# Recognition of a TetR-type protein by a minibinder

A protein surface that mixes hydrocarbon, charged side chains and exposed backbone poses a problem for any partner: covering the nonpolar parts also strips water from the polar groups beside them. The site studied here, on an HTH tetR-type domain-containing protein, was such a surface, and its designed partner was a 71-residue minibinder.

Target sequence: MASDRRTLLADAALDVLVDEGIRGLTHRAVDRKSAMPPGTTSAYFRTRAALLTGLVTRLVHLDQAELQTMAEELPPLRTVEELVDGMVLLTRQRLTGEGRRRSLARHACAVESVRDPELRAILVPRENAGREAVRMFLTTHGVTDVENRTHTLLTCIDGLVFDRLVNGGEVPREALDGLVAAALR

Starting binder sequence: ETLQELVEEIKRAYNEGNREETREALRKWREAFKKSDEYVSNDDFFYVKAVALKVSFDNGEDFGFYLFFFI

A model of the two together, with the target as the first chain:
């Protein structure tokens, strides 16, 4: 039995975005991907803007569920080794399987959000628990300028993930070791 | 209680410095989140996670490894 029809179409829209790119995201492509009659998607998402909003809302929901699951499964954050271990696991998750697909979708939506404040408000949180965890870690290790070091560390890791999304492969542990060591100097 | 109402409970309890109320509200939110399809904004979701982290840290407890990269 199919779940909520709106959710099924939003999932199909995510698949279209990943498989065909942002230019391929049309109501007809979503109808085909979901095996629905022509016109089904436009009945639920009347405009392209509404389709993108529905897609991003679904992406956010899926990201929250995944982040909740990972938070319950990851080890406590106490040592440099534990921080790097967690970053290895997280970057691997972002680069493989469904995580890779969501990473591609998230980047495409982020670019769209530059010109769409409503989309940005859905996608980008003001408060970021991941920054807070790293900030607390750096603080307990006695570094100065913690806000900038936290931002730089996380931004560099995002850059490494993006590079691997485009070029394939995984983020080497030694790269993460180096970034954390640099943040602690 | 809805996830929205629980978020407001967390905000109030935390801002008032009521650690035990904050911990209980966080526990209720986690249980409800597992069961609910209710929409939660990214702002509220990550606020709840940041408060949970701060409460664990302030109590001298292990705090979770919770990362959310930007794009």
């Amino acid at each position: 039995m199919a779940s909520d029809r709106r959710t099924l179409l939003a999932d199909a829209a995510l698949d279209v975005l990943v498989d065909e790119g942002i230019r391929g995201l049309t109501h007809r492509a979503v109808d085909r991907k979901s095996a629905m009659p022509p016109g089904t998607t436009s009945a639920y998402f009347r405009t392209r803007a509404a389709l993108l909003t529905g897609l991003v809302t679904r992406l956010v929901h899926l990201d929250q569920a995944e982040l909740q699951t990972m938070a319950e499964e990851l080890p406590p954050l106490r040592t440099v080794e534990e921080l790097v271990d967690g970053m290895v696991l997280l970057t691997r998750q972002r680069l493989t399987g469904e995580g890779r697909r969501r990473s591609l979708a998230r980047h495409a939506c982020a670019v769209e959000s530059v010109r769409d404040p409503e989309l940005r408000a859905i996608l980008v949180p003001r408060e970021n628990a991941g920054r807070e965890a790293v900030r607390m870690f750096l603080t307990t290790h006695g570094v100065t300028d913690v806000e900038n070091r936290t931002h730089t560390l996380l931004t560099c890791i995002d850059g490494l993930v993006f590079d691997r999304l485009v070029n394939g492969g995984e983020v080497p542990r030694e790269a993460l070791d180096g970034l954390v060591a640099a943040a602690l100097r | 209680e809805t996830l929205q109402e629980l978020v407001e409970e967390i905000k109030r309890a935390y801002n008032e410095g009521n650690r035990e109320e904050t911990r209980e509200a966080l526990r209720k939110w986690r249980e409800a989140f597992k069961k609910s399809d209710e929409y939660v904004s990214n702002d509220d979701f990550f606020y709840v996670k940041a408060v949970a982290l701060k409460v664990s840290f302030d109590n001298g407890e292990d705090f979770g490894f919770y990362l959310f990269f930007f794009i």

All structures, and all gains, losses and neutral effects, were computational estimates rather than measurements.

In the starting model, the binder's third helix ran past the target's 124–128 loop and the helix after it, while its aromatic-rich fourth helix and tail lay against target residues including L67, M87, L90 and L154. Each trial was made from and compared with the parent sequence, the best design so far. Mutations were carried forward only where stated.

## The third helix and its flanking loops

Trial 1 combined N to M at position 42, F to H at position 46, L to Y at position 53 and F to W at position 63. The predicted effect on binding was strongly negative. Binder N42 had hydrogen-bonded to target Q64 and the backbone of L123, while the other three had covered target residues including L67, L77 and M136. The variant could not be placed reliably on the target, and no single mutation could be blamed.

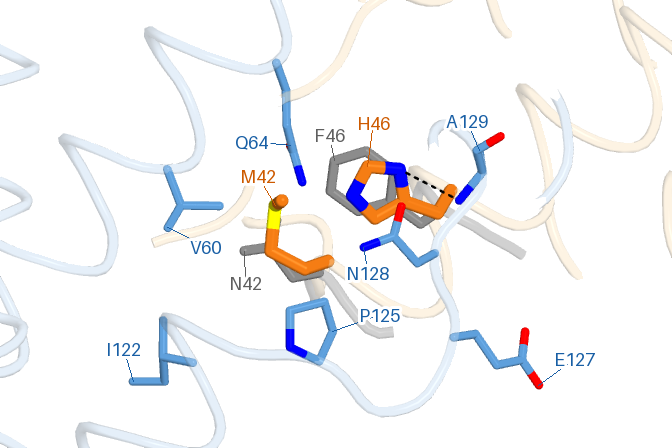
N to M at position 42 and F to H at position 46, with old side chains gray, new ones orange and target residues, including Q64, P125 and A129, blue. These views use one predicted model apiece and draw its polar contacts as dashes; the text follows the consensus of the predictions, so the two can differ.

Once D to L at position 43 and K to Q at position 54 were made in trial 2, the modelled interaction was severely undermined. Binder D43 had formed a salt bridge with target R126 and a hydrogen bond to its backbone, and binder K54 had rested on target M136. Leucine can make neither polar interaction, a plausible cause, although the mutations were not separated and no dependable bound structure emerged.

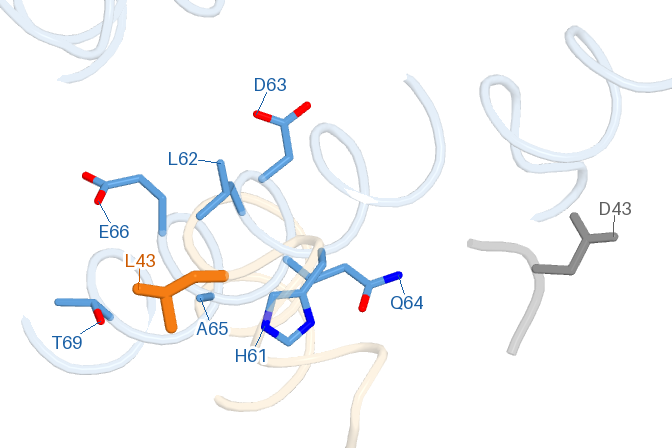
D to L at position 43, with the variant laid onto the earlier pose and target H61, D63, Q64 and E66 drawn.

With F to V at position 57, in trial 3, binding was expected to be comparable. The phenylalanine had spanned target M136 and T140, whereas valine reached only M136. The ring's extra reach apparently added little.

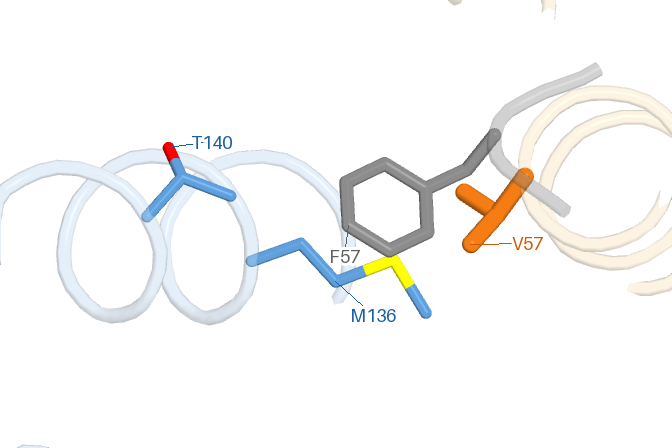
F to V at position 57, beside target M136 and T140.

Introducing F to N at position 46, in trial 4, was predicted to raise binding. The ring had lain against target L67, P125 and A129. Asparagine sat against P125 and E127 and hydrogen-bonded to the backbone of A129. A small amide probably suited this stretch because it could satisfy a main-chain polar group that a phenyl ring could only cover. The mutation entered the parent sequence.

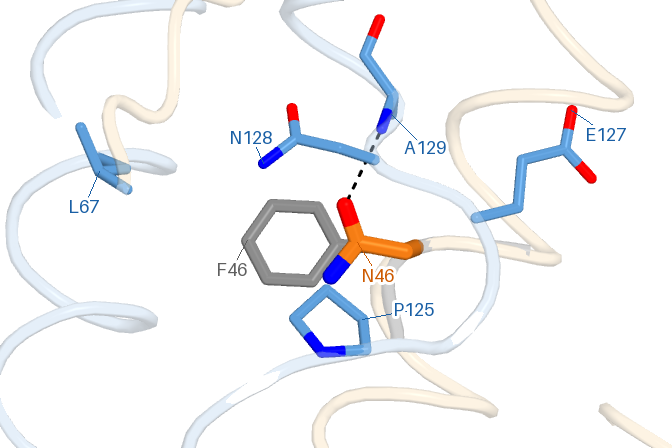
F to N at position 46, with target L67, P125, E127 and A129.

After A to I at position 50 and K to R at position 54, in trial 5, computed binding improved. Alanine had scarcely reached the target, but isoleucine fitted against E127, N128, A129 and E132. At binder position 54, a salt bridge to target E127 and contact with M136 gave way to a salt bridge with E132. Better filling, the new charge pairing or both may have helped, and both mutations were kept.

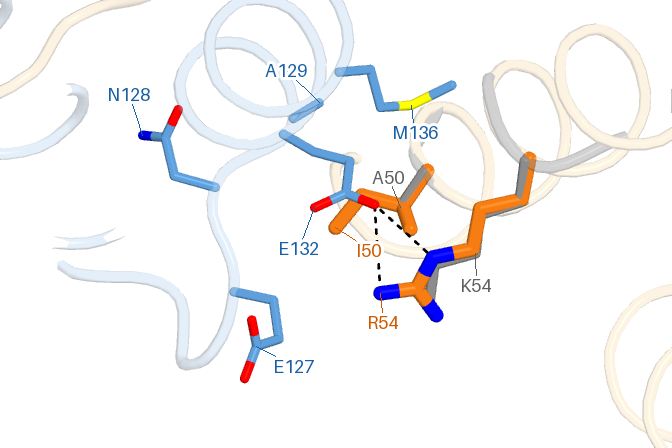
A to I at position 50 and K to R at position 54, with target E127, N128, A129 and E132.

Introducing S to Y at position 41 and K to H at position 49, in trial 6, greatly lowered predicted affinity. Tyrosine covered target V60 and Q64, where serine had only grazed Q64, but the shorter histidine lost lysine's hydrogen bond to target Q68. Binder F33 and Y39 also lost their contacts with that target helix. These losses may have outweighed the added packing.

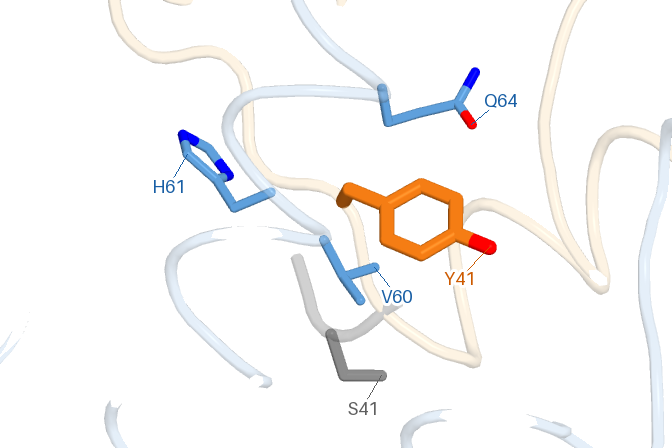
S to Y at position 41 near target V60, H61 and Q64, with the old binder laid onto the new pose.

## The aromatic tail and the loop before the fourth helix

In trial 7, the computed effect of F to N at position 69 was neutral. Phenylalanine had contacted target D63, L67, R94 and R106, while asparagine merely brushed R94, R106 and D158. A ring among mostly charged neighbours may have been worth less than its contacts suggested.

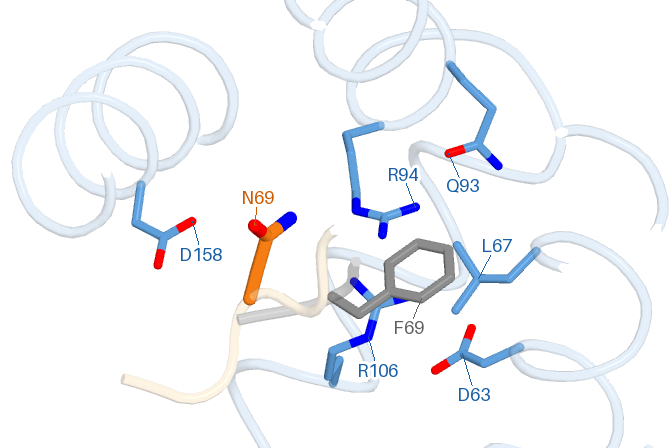
F to N at position 69, with target D63, L67, R94, R106 and D158.

Once D to P at position 62 and I to F at position 71 were made in trial 8, the predicted interaction was preserved at about the level of the parent sequence. Proline stayed against target P76 but gave up the salt bridge to R78. Binder residue 71 kept target A110 and exchanged L123 for R106. The salt bridge seemed dispensable in this background.

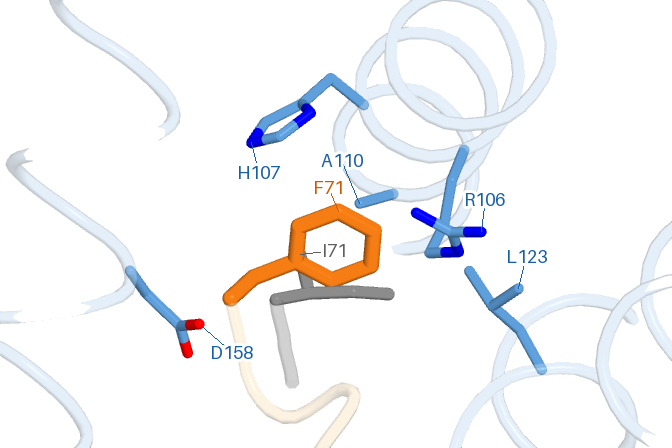
I to F at position 71, with target R106, A110 and L123.

With F to Y at position 70, in trial 9, binding was again expected to be comparable. The ring moved from target D158 to V124, and its new hydroxyl found no hydrogen-bond partner on the target, suggesting an even trade of surfaces.

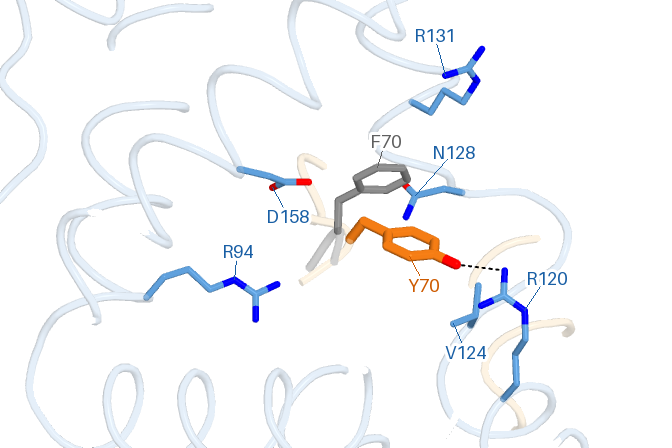
F to Y at position 70, with target V124, R131 and D158.

## The nonpolar face of the third helix

Introducing F to M at position 45 and L to H at position 53, in trial 10, was predicted to lower binding sharply. Methionine kept target Q64 but lost L67. Histidine lost target E132 and set a polar ring against the nonpolar A133 and M136. Hydrogen bonds from binder V40, K49 and F63 also disappeared, so either mutation may have unsettled the seating of the helix.

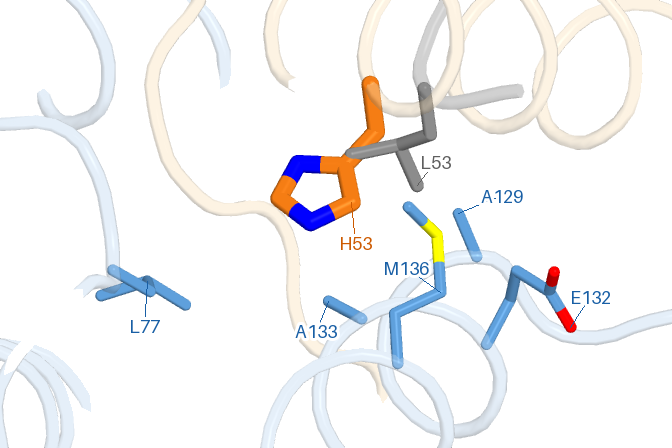
L to H at position 53, with target E132, A133 and M136.

## The fourth helix, the tail and their surroundings

After I to F at position 71 alone, in trial 11, computed binding was essentially unchanged. The ring met target R106, A110 and V124 in place of isoleucine's A110 and L123. Either hydrophobic side chain appeared adequate there.

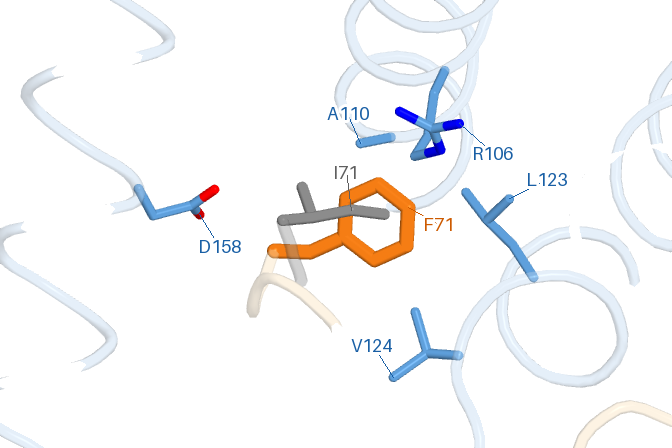
I to F at position 71, with target R106, A110, L123 and V124.

Trial 12 introduced F to V at position 63, F to N at position 69, F to Y at position 70 and I to F at position 71. Together they raised predicted affinity, and all entered the parent sequence. Binder V63 still touched target L77 but lost the backbone hydrogen bond to it and the contact with M136. Binder N69 left its predecessor's charged neighbours and bonded through its backbone to target N128. Where phenylalanine had simply leaned on target D158, binder Y70 hydrogen-bonded to it, nestled against G130, R131 and L154, and bonded through its backbone to R94. Binder F71 lay on target L67 and R106.

The mutations at positions 69, 70 and 71 had each been neutral alone, which suggested a cooperative repacking of the tail. The valine was never tried alone, however, so its share remained unknown.

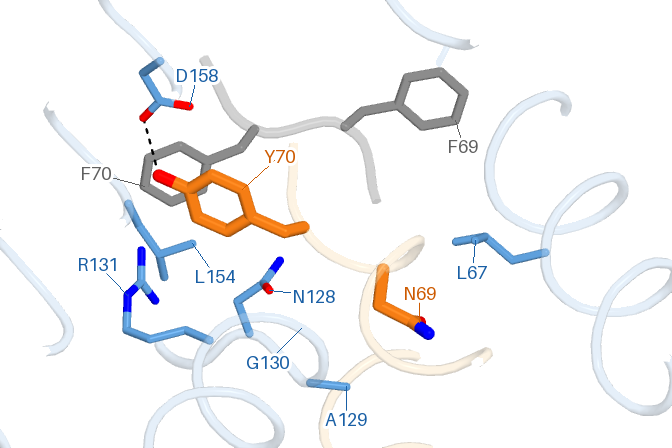
F to Y at position 70 and F to N at position 69 near target N128, R131, L154 and D158, with the old binder laid onto the new pose.

In trial 13, the predicted effect of L to P at position 67 and F to S at position 68 was negative. Binder L67 had fitted against target L77, L83 and G86, and binder F68 among target M70, L74, L89, L90 and Q93. Proline shifted to target L67 and L90, while serine hydrogen-bonded to N128. That bond probably could not repay the lost hydrophobic burial.

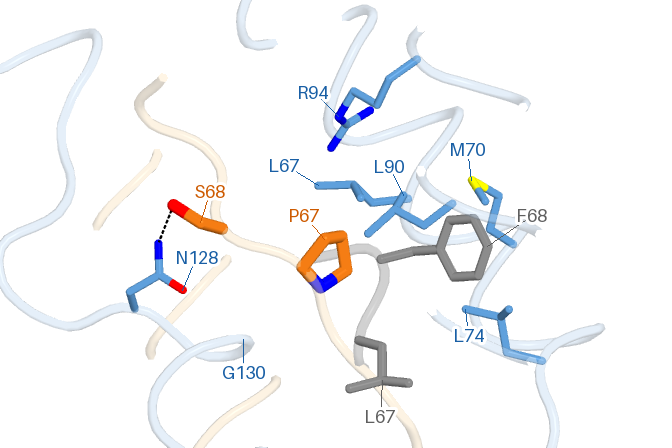
L to P at position 67 and F to S at position 68, with target L67, M70, L74, L90 and N128.

Once L to P at position 67 was made alone, in trial 14, the modelled interaction was greatly weakened. Proline left leucine's nonpolar patch and only skimmed target L74 and A129. Lacking an amide hydrogen, it may also have distorted the fourth helix. The penalty had been milder with serine beside it, perhaps because a small neighbour let the segment settle elsewhere.

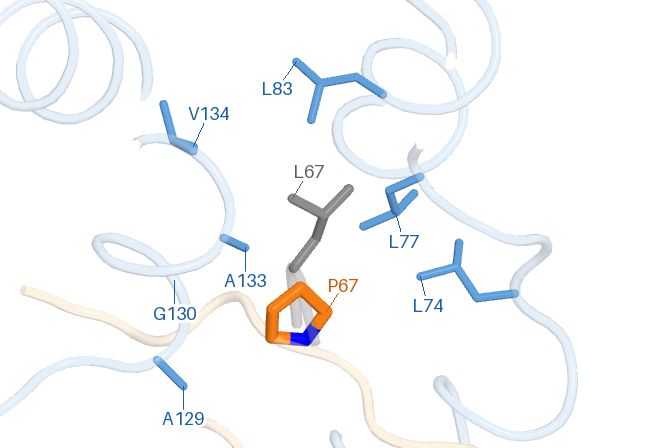
L to P at position 67, with target L74, L77, L83 and A129.

With D to P at position 62, in trial 15, binding was expected to be poorer. Proline touched target P76 and R78, but aspartate's salt bridge to R78 vanished, as did the backbone hydrogen bond from binder G60 to that arginine. The same mutation had been tolerated in trial 8, before the G60 bond appeared, so the repacked loop may have depended more on aspartate's charge or flexibility.

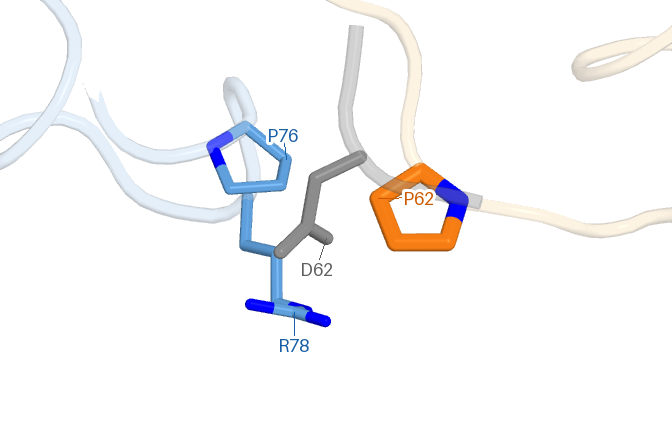
D to P at position 62 beside target P76 and R78, with the old binder laid onto the new pose.

Introducing R to N at position 30 and F to S at position 68, in trial 16, was predicted to lower binding steeply. Binder R30 had made only glancing contact with target Q68 and E72, whereas binder F68 had occupied a broad hydrophobic patch. Loss of the ring was the likelier cause, but it was not isolated, and the variant's placement was too uncertain to interpret.

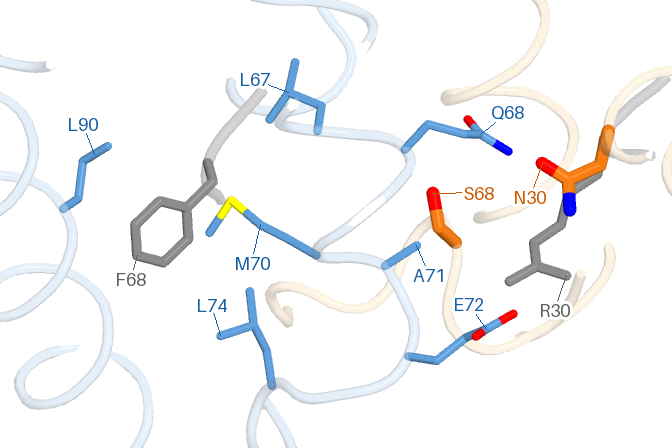
F to S at position 68 and R to N at position 30, with the variant laid onto the earlier pose and target Q68, M70, E72, L74 and L90 drawn.

Trial 17 made N to D at position 42, D to Q at position 43, F to M at position 68 and F to S at position 71. Computed binding afterwards was much reduced. The mutations removed the amide that had donated hydrogen bonds to the backbone of target I122 and L123, the charge paired with R126, and the rings that had met target residues such as L90 and R106. No trustworthy complex emerged to distinguish these losses.

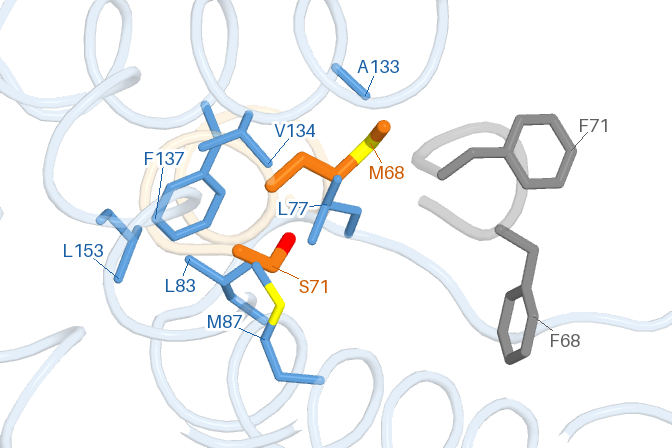
F to M at position 68 and F to S at position 71, with the variant laid onto the earlier pose and target L77, L83, M87 and F137 drawn.

## The interface as a whole

The best design was that of trial 12, which also carried the mutations of trials 4 and 5. It was predicted to bind far better than the start, and its interface was modelled with confidence.

Final binder sequence: ETLQELVEEIKRAYNEGNREETREALRKWREAFKKSDEYVSNDDFNYVKIVALRVSFDNGEDVGFYLFNYF

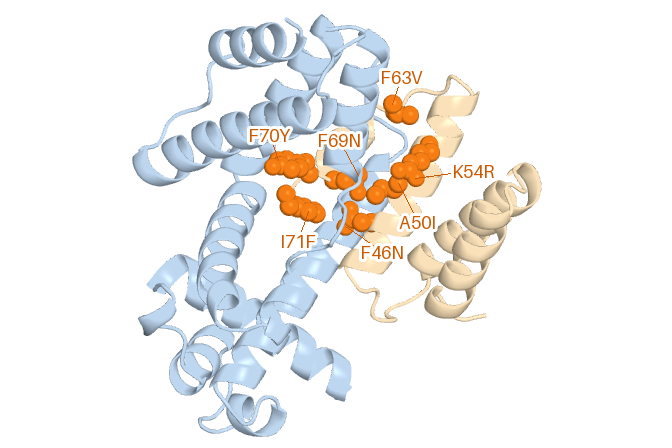
The whole final complex, with the target pale blue, the binder pale orange and side chains that differ from the start as orange spheres.

Along target residues 122–129, the predictions favored polar partners for the backbone: asparagine at binder positions 42 and 46, and aspartate at 43, which also paired with target R126. Only N46 was shown to help by itself. Elsewhere on the third helix, they favored nonpolar F45, I50 and L53, with K49 reaching target Q68 and R54 paired with target E132. Binder position 57 tolerated a smaller hydrophobic residue.

Beyond that helix, they favored aspartate at binder position 62 opposite target R78, leucine and phenylalanine at 67 and 68 against the target's leucine-rich surface, and V63, N69, Y70 and F71 as a set, with the tyrosine bonded to target D158. They argued against proline at binder position 67 or, in the repacked design, at 62. They also disfavored combinations that removed the polar anchors at 42, 43 or 49, or put polar side chains at 53 or 68.